Biochemist: Our target is a bacterial HTH iclR-type domain-containing protein, possibly just one domain of it. The site is mostly helical, and the binder is a nanobody.

Target: MSNGCVTPDGRLSDRALMLLKLLKERGKLTDTDIAELTQRPLFQVRSSLRELTNAGFLKQDGNYYLLTEKAEEAILQT

Starting nanobody: EVQLVESGGGLVQAGGSLRLFCAASGFRFRIWSMAWLRQAPGKRREWVATILYDGETKYADSVKDRFTISRDNAKNTVSLQMNSLKPEDTAIYFCARILPVEDPLDEEGYAYWGQGTQVTVSS

Predicted structure:
Amino acid sequence: MSNGCVTPDGRLSDRALMLLKLLKERGKLTDTDIAELTQRPLFQVRSSLRELTNAGFLKQDGNYYLLTEKAEEAILQT
Amino acid sequence: EVQLVESGGGLVQAGGSLRLFCAASGFRFRIWSMAWLRQAPGKRREWVATILYDGETKYADSVKDRFTISRDNAKNTVSLQMNSLKPEDTAIYFCARILPVEDPLDEEGYAYWGQGTQVTVSS
């Protein structure tokens, strides 16, 4: 499995897209919520969240992660 | 350790009612969507009903208007009220956690289920 959130050709990975869709469904989640719901180790989730945040797909409000407009658009285009 | 323990099954006459219970432990129950599945002898396991983390419910056509799924986040339980039972409802009933996937009916969408409780409906 790829560990990155963006494939070499510039697309979001399936795992990253699934994470964005989960956040769209739930509105906002903490890193521990995401780790439990995705059944992934917390350190991997935190790495994904950092990458997606740095790439402009996520924003934080306290301990919660939320989608940006960029992420909403990306979900619709898939 | 994740555990789901089903109970409430038994033998009942057609037209009767039963209430099934699922006791959950080992995970943060309130953030998970949950389902009931069933499997009759020699048949594939089939979806019966779903209750989402926020309380929204969905039912298979075969049980709609006869079965009611509910949850109690304070007690970490899921229940299935089964009314107007028919012989074709005879099966082992399983409680399951639903993984967040594109299609909640996908077979990969059930992360764990219990050992089940037998329901037998006599004619």

How do they meet?

Structural biologist: The nanobody's CDR loops face the target's helical K21, L22, E25, R26, D33, E36 and L37, plus Q39 in a loop. Numbering is sequential along each chain, with no antibody scheme. However plausible, all structures and binding effects here are computed, not measured.

Biochemist: What does the first step, R28H/I31T in CDR1, do?

Structural biologist: R28 forms salt bridges with target D33 and E36, while I31 rests against E36 and L37 and makes a backbone hydrogen bond to R26. The pair is predicted to weaken binding. No reliable pose emerges, but a smaller, polar residue at 31 may cover L37 poorly.

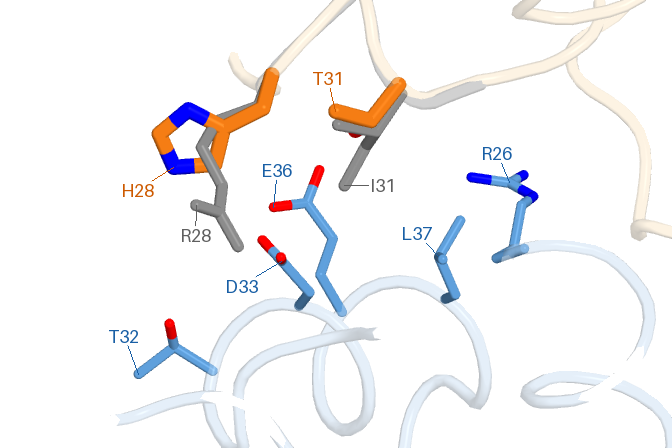
R28H/I31T overlaid on the earlier pose near target R26, D33, E36 and L37, with old side chains gray, new ones orange and target residues blue. Here and below, any dashes link polar atoms that lie close in one sampled model; the description keeps to bonds found in a majority of the models.

Biochemist: And W32Y/Y53S?

Structural biologist: W32 hydrogen-bonds to target E36 and lies against E36, L37 and Q39. Y53, in CDR2, contacts target E25 and R26 and hydrogen-bonds to the E25 backbone. Weaker binding is predicted. The new contacts are uncertain, though both changes remove aromatic surface.

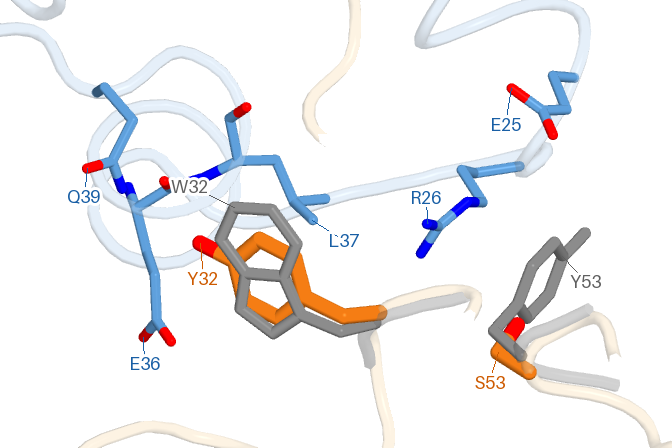
W32Y/Y53S overlaid on the earlier pose, with target E25, R26, E36, L37 and Q39.

Biochemist: What about W32R/V101G?

Structural biologist: W32 sits on target E36 and L37, whereas V101 in CDR3 has no stable contact. Together the changes are predicted to weaken binding. Without a dependable pose, I can only suspect lost ring packing or a floppier CDR3.

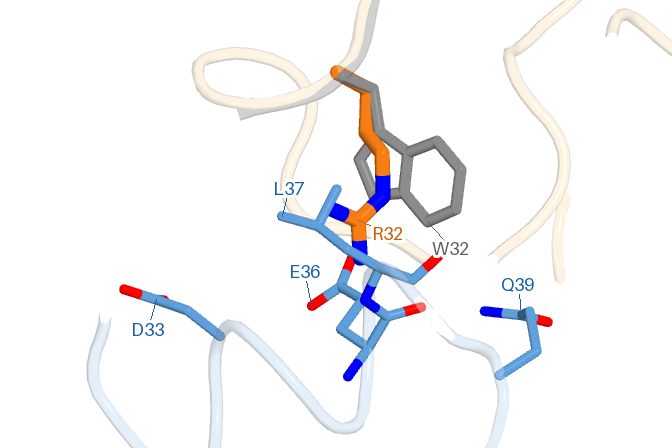
W32R overlaid on the earlier pose, with target D33, E36, L37 and Q39.

Biochemist: How does Y53Q fare alone?

Structural biologist: Replacing the tyrosine beside target E25 and R26 is predicted to weaken binding. The variant cannot be placed with confidence. Glutamine can still donate a hydrogen bond, so the ring's reach or flat face probably matters.

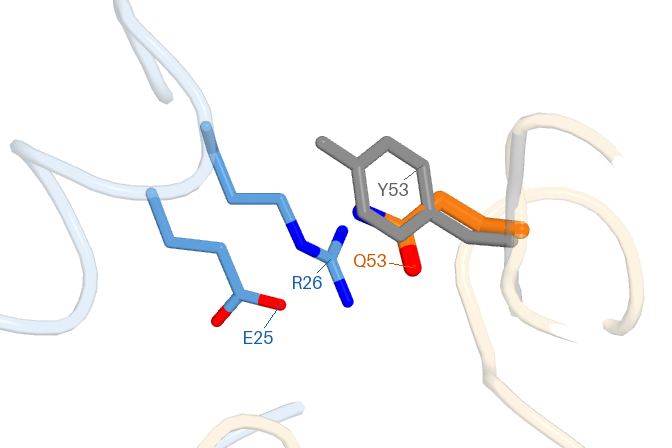
Y53Q overlaid on the earlier pose, with target E25 and R26.

Biochemist: What happens with R28T?

Structural biologist: This replaces the arginine bridging target D33 and E36, and is predicted to strengthen binding greatly, making it the current lead. T28 keeps the backbone hydrogen bond to E36 and also hydrogen-bonds to it through its side chain, while binder I31 gains contact with D33. A compact hydroxyl may let CDR1 settle better, and exposed salt bridges often contribute little because water competes for the charges.

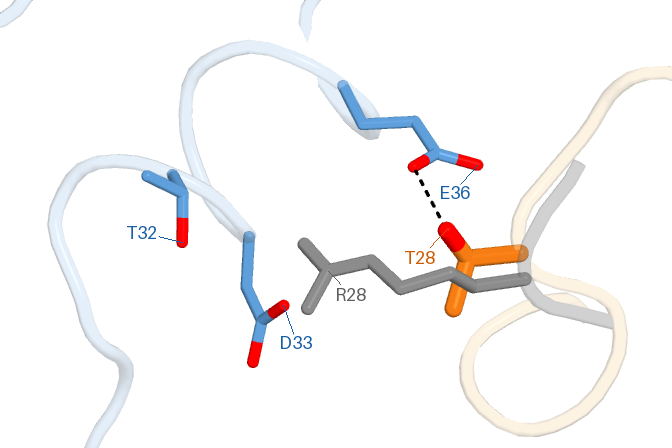
R28T with target T32, D33 and E36.

Biochemist: With T28 carried forward, what does F27P/Y53H do?

Structural biologist: F27 only grazes target E36, and Y53 leans on R26. The prediction is much weaker binding, with no trustworthy pose. Proline could distort CDR1, or histidine could cover R26 less well.

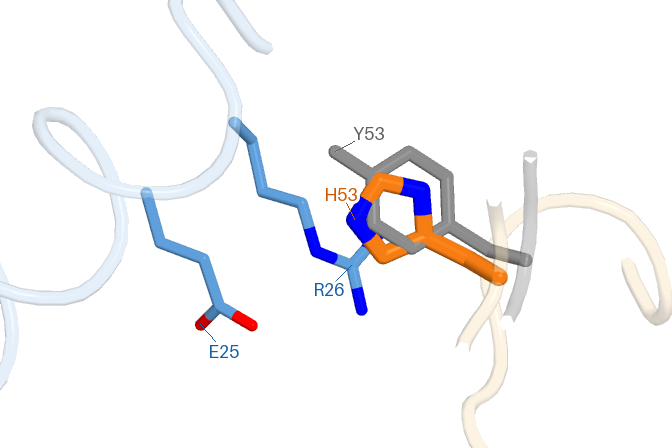
Y53H with target E25 and R26.

Biochemist: And V101L/A111D, both in CDR3?

Structural biologist: In the current lead, V101 touches target K21, while A111 has no consistent partner. This step is predicted to strengthen binding, and both changes stay. L101 reaches target K21, L22 and E25, and binder R30 gains a salt bridge with D33. D111 shows no stable contact here. Leucine plausibly fits the greasy surface of L22 and the neighbouring side-chain stems, though its contribution is not isolated.

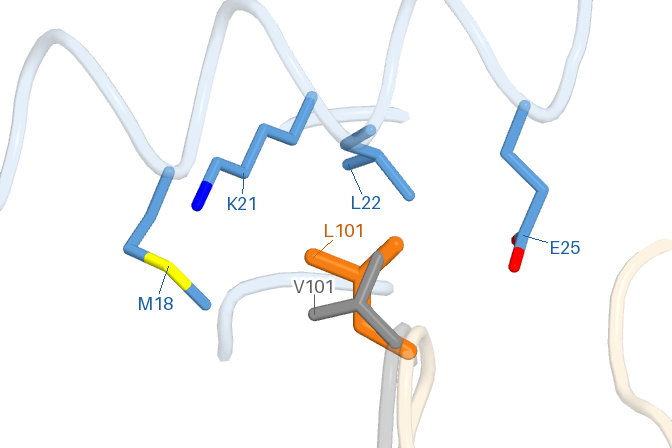
V101L with target M18, K21, L22 and E25.

Biochemist: What about L105D?

Structural biologist: L105 makes no lasting contact with the target. Predicted binding is essentially unchanged, so the current lead stands. D105 finds no partner either, which may explain the tolerance, although binder L101 loses contact with target L22.

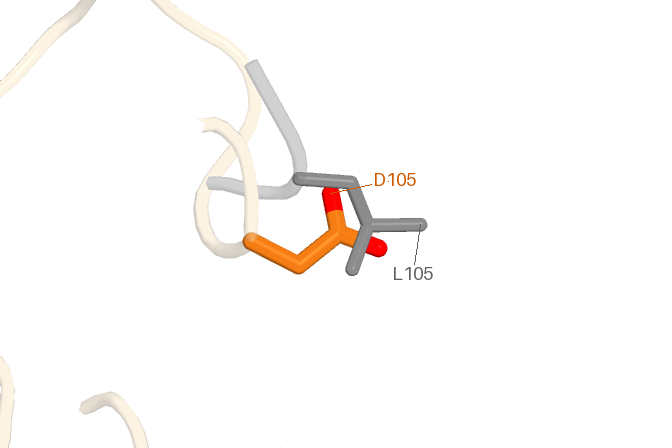
L105D, with no target residue close enough to draw.

Biochemist: How about I31S/P100A?

Structural biologist: I31 lies across target D33, E36 and L37, and P100 in CDR3 meets L22 and L37. Binding is predicted to weaken sharply. The pose is unresolved, but both changes trim nonpolar surface around L37, a likely cost.

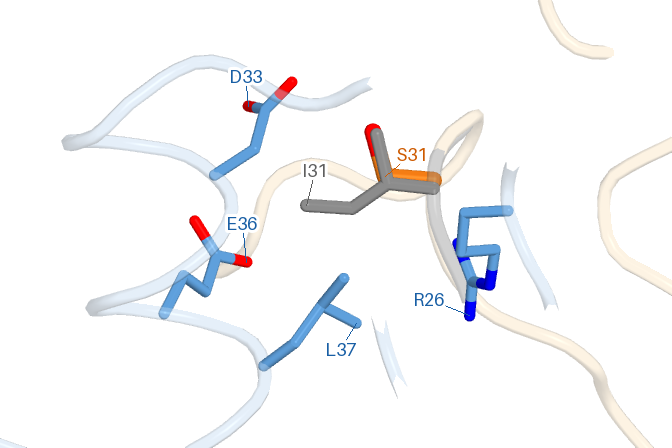
I31S overlaid on the earlier pose, with target R26, D33, E36 and L37.

Biochemist: What comes of W32R/L101G?

Structural biologist: W32 engages target E36 and L37, while L101 covers K21, L22 and E25. These changes are predicted to weaken binding greatly. R32 merely brushes L37 and G101 holds no contact, suggesting that both patches lose their packing.

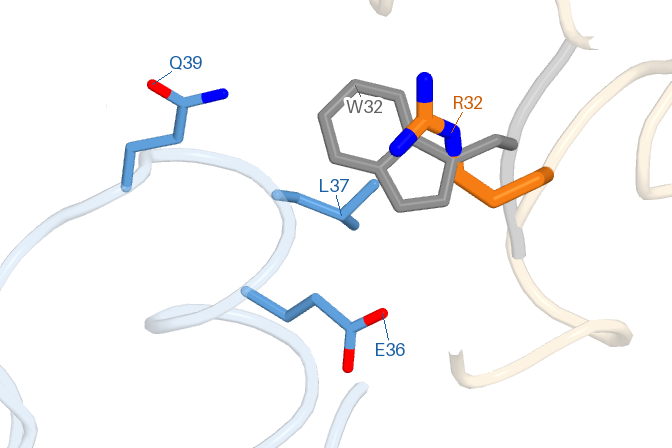
W32R with target E36, L37 and Q39.

Biochemist: And Y53H/R97D?

Structural biologist: Y53 meets target R26 and the E25 backbone, while R97 in CDR3 just reaches Q39. Far weaker binding is expected, and no clear pose emerges. Besides the lost tyrosine, reversing a charge near an acidic site might hurt.

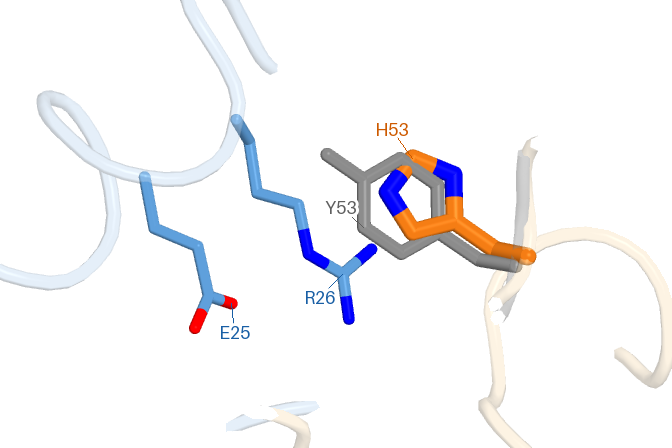
Y53H overlaid on the earlier pose, with target E25 and R26.

Biochemist: What does W32N/L101Y do?

Structural biologist: It replaces the tryptophan on target E36 and L37 and the leucine on K21, L22 and E25. That is predicted to weaken binding severely. The new contacts are uncertain, but asparagine may be too small for its patch, or tyrosine too bulky for the other.

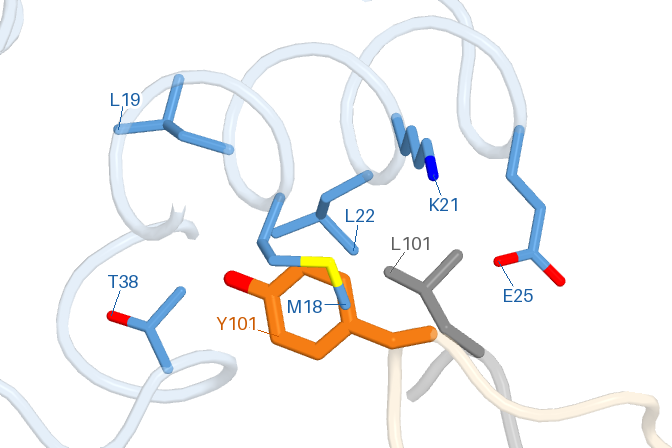
L101Y with target M18, K21, L22 and E25.

Biochemist: And Y53P by itself?

Structural biologist: The tyrosine rests on target R26 and hydrogen-bonds to the E25 backbone. Proline is predicted to weaken binding. It still contacts R26 but cannot donate that bond. Taken with the glutamine result, this suggests that the position benefits from both ring and hydroxyl.

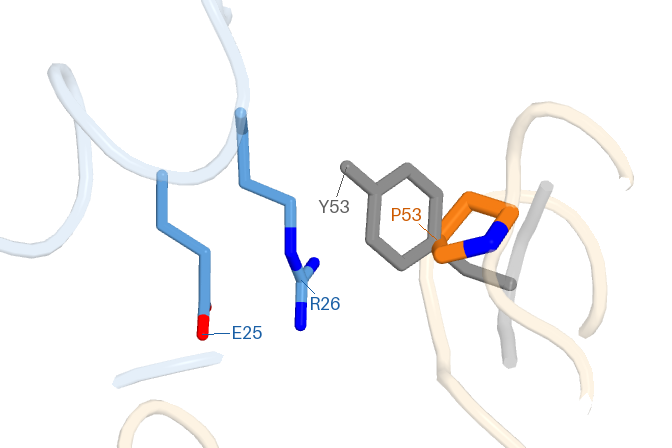
Y53P with target E25 and R26.

Biochemist: What about W32R alone?

Structural biologist: W32 hydrogen-bonds to target E36 and covers E36 and L37. This single change is predicted to weaken binding substantially. Arginine only skims L37 and forms no salt bridge with E36. Opposite charge apparently cannot replace a broad ring that combines packing with a hydrogen bond.

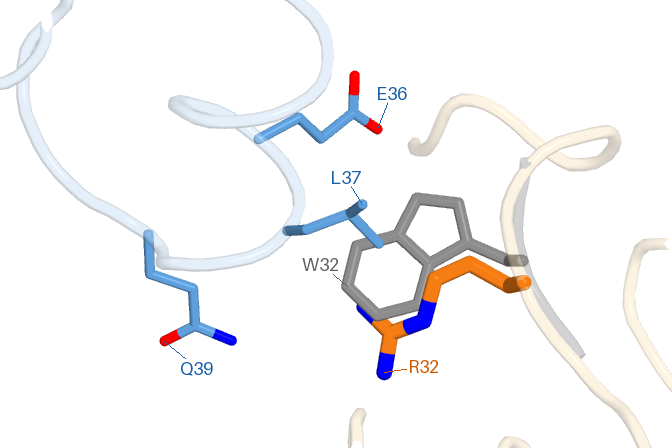
W32R with target E36, L37 and Q39.

Biochemist: How does F27K fare?

Structural biologist: F27 has only a glancing contact with target E36. Predicted binding weakens a great deal. K27 has no stable partner, and binder T28 loses its backbone hydrogen bond to E36, resting against it instead, although L101 gains a backbone hydrogen bond to target E25. I infer that a hydrophobic residue at 27 supports the shape of CDR1.

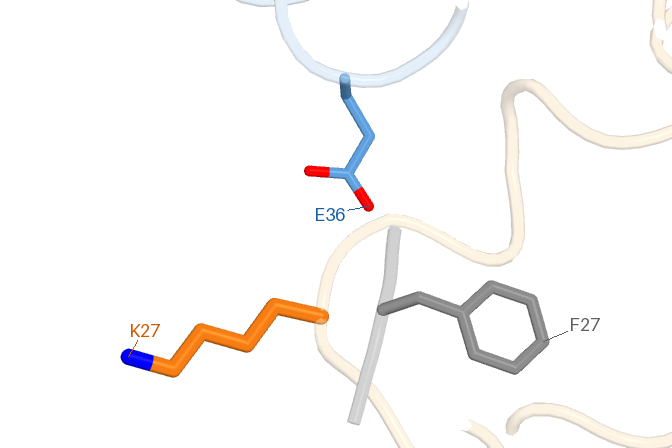
F27K with target E36.

Biochemist: And F27L/L52K?

Structural biologist: F27 grazes target E36, and L52 in CDR2 has no regular contact. The combination is predicted to strengthen binding and becomes the current lead. L27 still hardly meets E36, and K52 finds no steady partner, so the contacts do not explain the gain, and neither change can take sole credit.

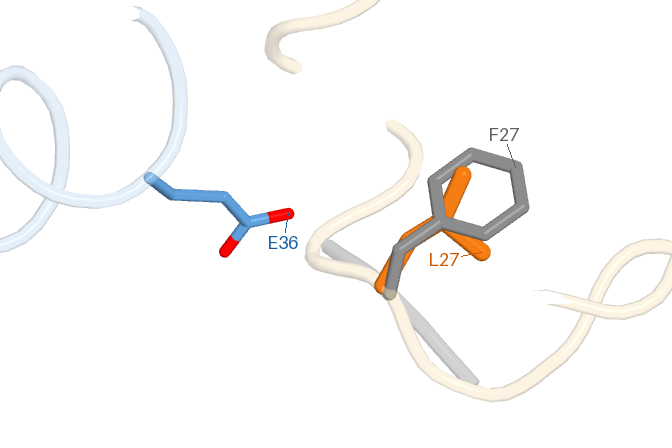
F27L with target E36.

Biochemist: What happens with I31K/R97N?

Structural biologist: I31 covers target D33, E36 and L37, while R97 lightly touches Q39. Much weaker binding is predicted. K31 keeps the backbone hydrogen bond to R26 and forms a salt bridge with D33, but the isoleucine's packing disappears, and N97 holds no contact. Binder R30 loses D33 and L101 loses L22, although Y53 gains packing against E25 and P100 against L22. The new salt bridge may simply displace the old one while leaving L37 less covered.

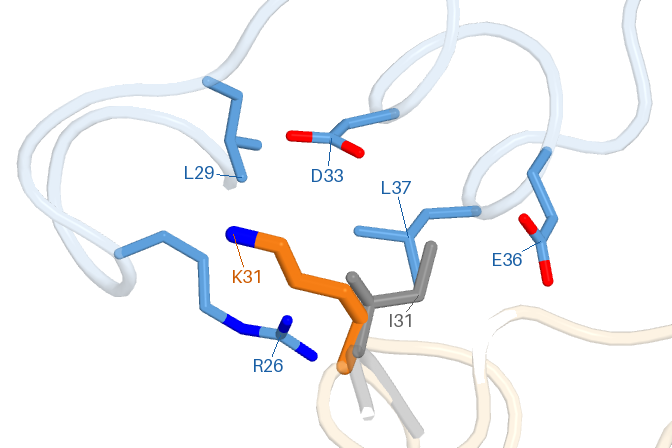
I31K with target R26, D33, E36 and L37.

Biochemist: And R97Y/L101V?

Structural biologist: R97 brushes target Q39, and L101 spans K21, L22 and E25. This step is predicted to weaken binding greatly. Y97 scarcely meets Q39, and V101 only grazes target M18. Binder L99 gains contact with Q39, but D111 loses the hydrogen bond it makes to Q39 in the current lead. Valine's shorter reach may contribute, as may a rearranged CDR3.

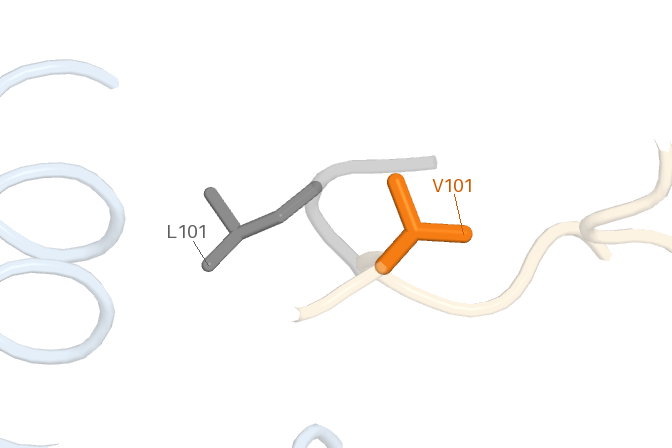
L101V with the old binder overlaid on the new pose and no target residue close enough to draw.

Biochemist: Which design comes out best overall?

Structural biologist: The one carrying F27L/R28T/L52K/V101L/A111D. Its interface is confidently modelled, and it is predicted to bind far more strongly than the starting nanobody.

Its sequence is: EVQLVESGGGLVQAGGSLRLFCAASGLTFRIWSMAWLRQAPGKRREWVATIKYDGETKYADSVKDRFTISRDNAKNTVSLQMNSLKPEDTAIYFCARILPLEDPLDEEGYDYWGQGTQVTVSS

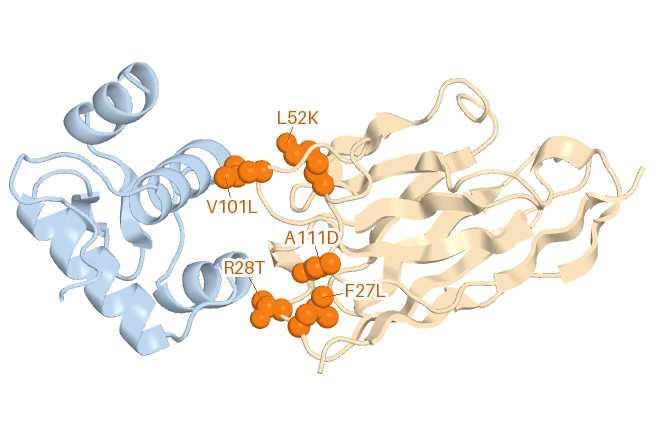
The whole final complex, with the target pale blue, the binder pale orange and side chains that differ from the start as orange spheres.

Biochemist: So what does this target want from a binder?

Structural biologist: The predictions favor nonpolar packing edged by well-placed polar bonds. Binder I31, W32 and P100 gather around target L37, with the tryptophan also hydrogen-bonding to E36. Leucine at 101 covers target K21, L22 and E25, and tyrosine at 53 lies on R26 while bonding to the E25 backbone. Around them, the binder's small T28 hydrogen-bonds to E36, R30 pairs with D33, and D111 hydrogen-bonds to Q39.

They also favor keeping binder position 27 hydrophobic, while 105 tolerates aspartate. They disfavor lysine at 27, arginine at 32, and glutamine or proline at 53, and prefer threonine to arginine at 28. Replacing I31, R97, P100 or L101 looks risky, though that evidence comes only from paired changes. Despite the site's acidic residues, the predictions argue against trading a well-fitted hydrophobic side chain at this interface for a positive charge.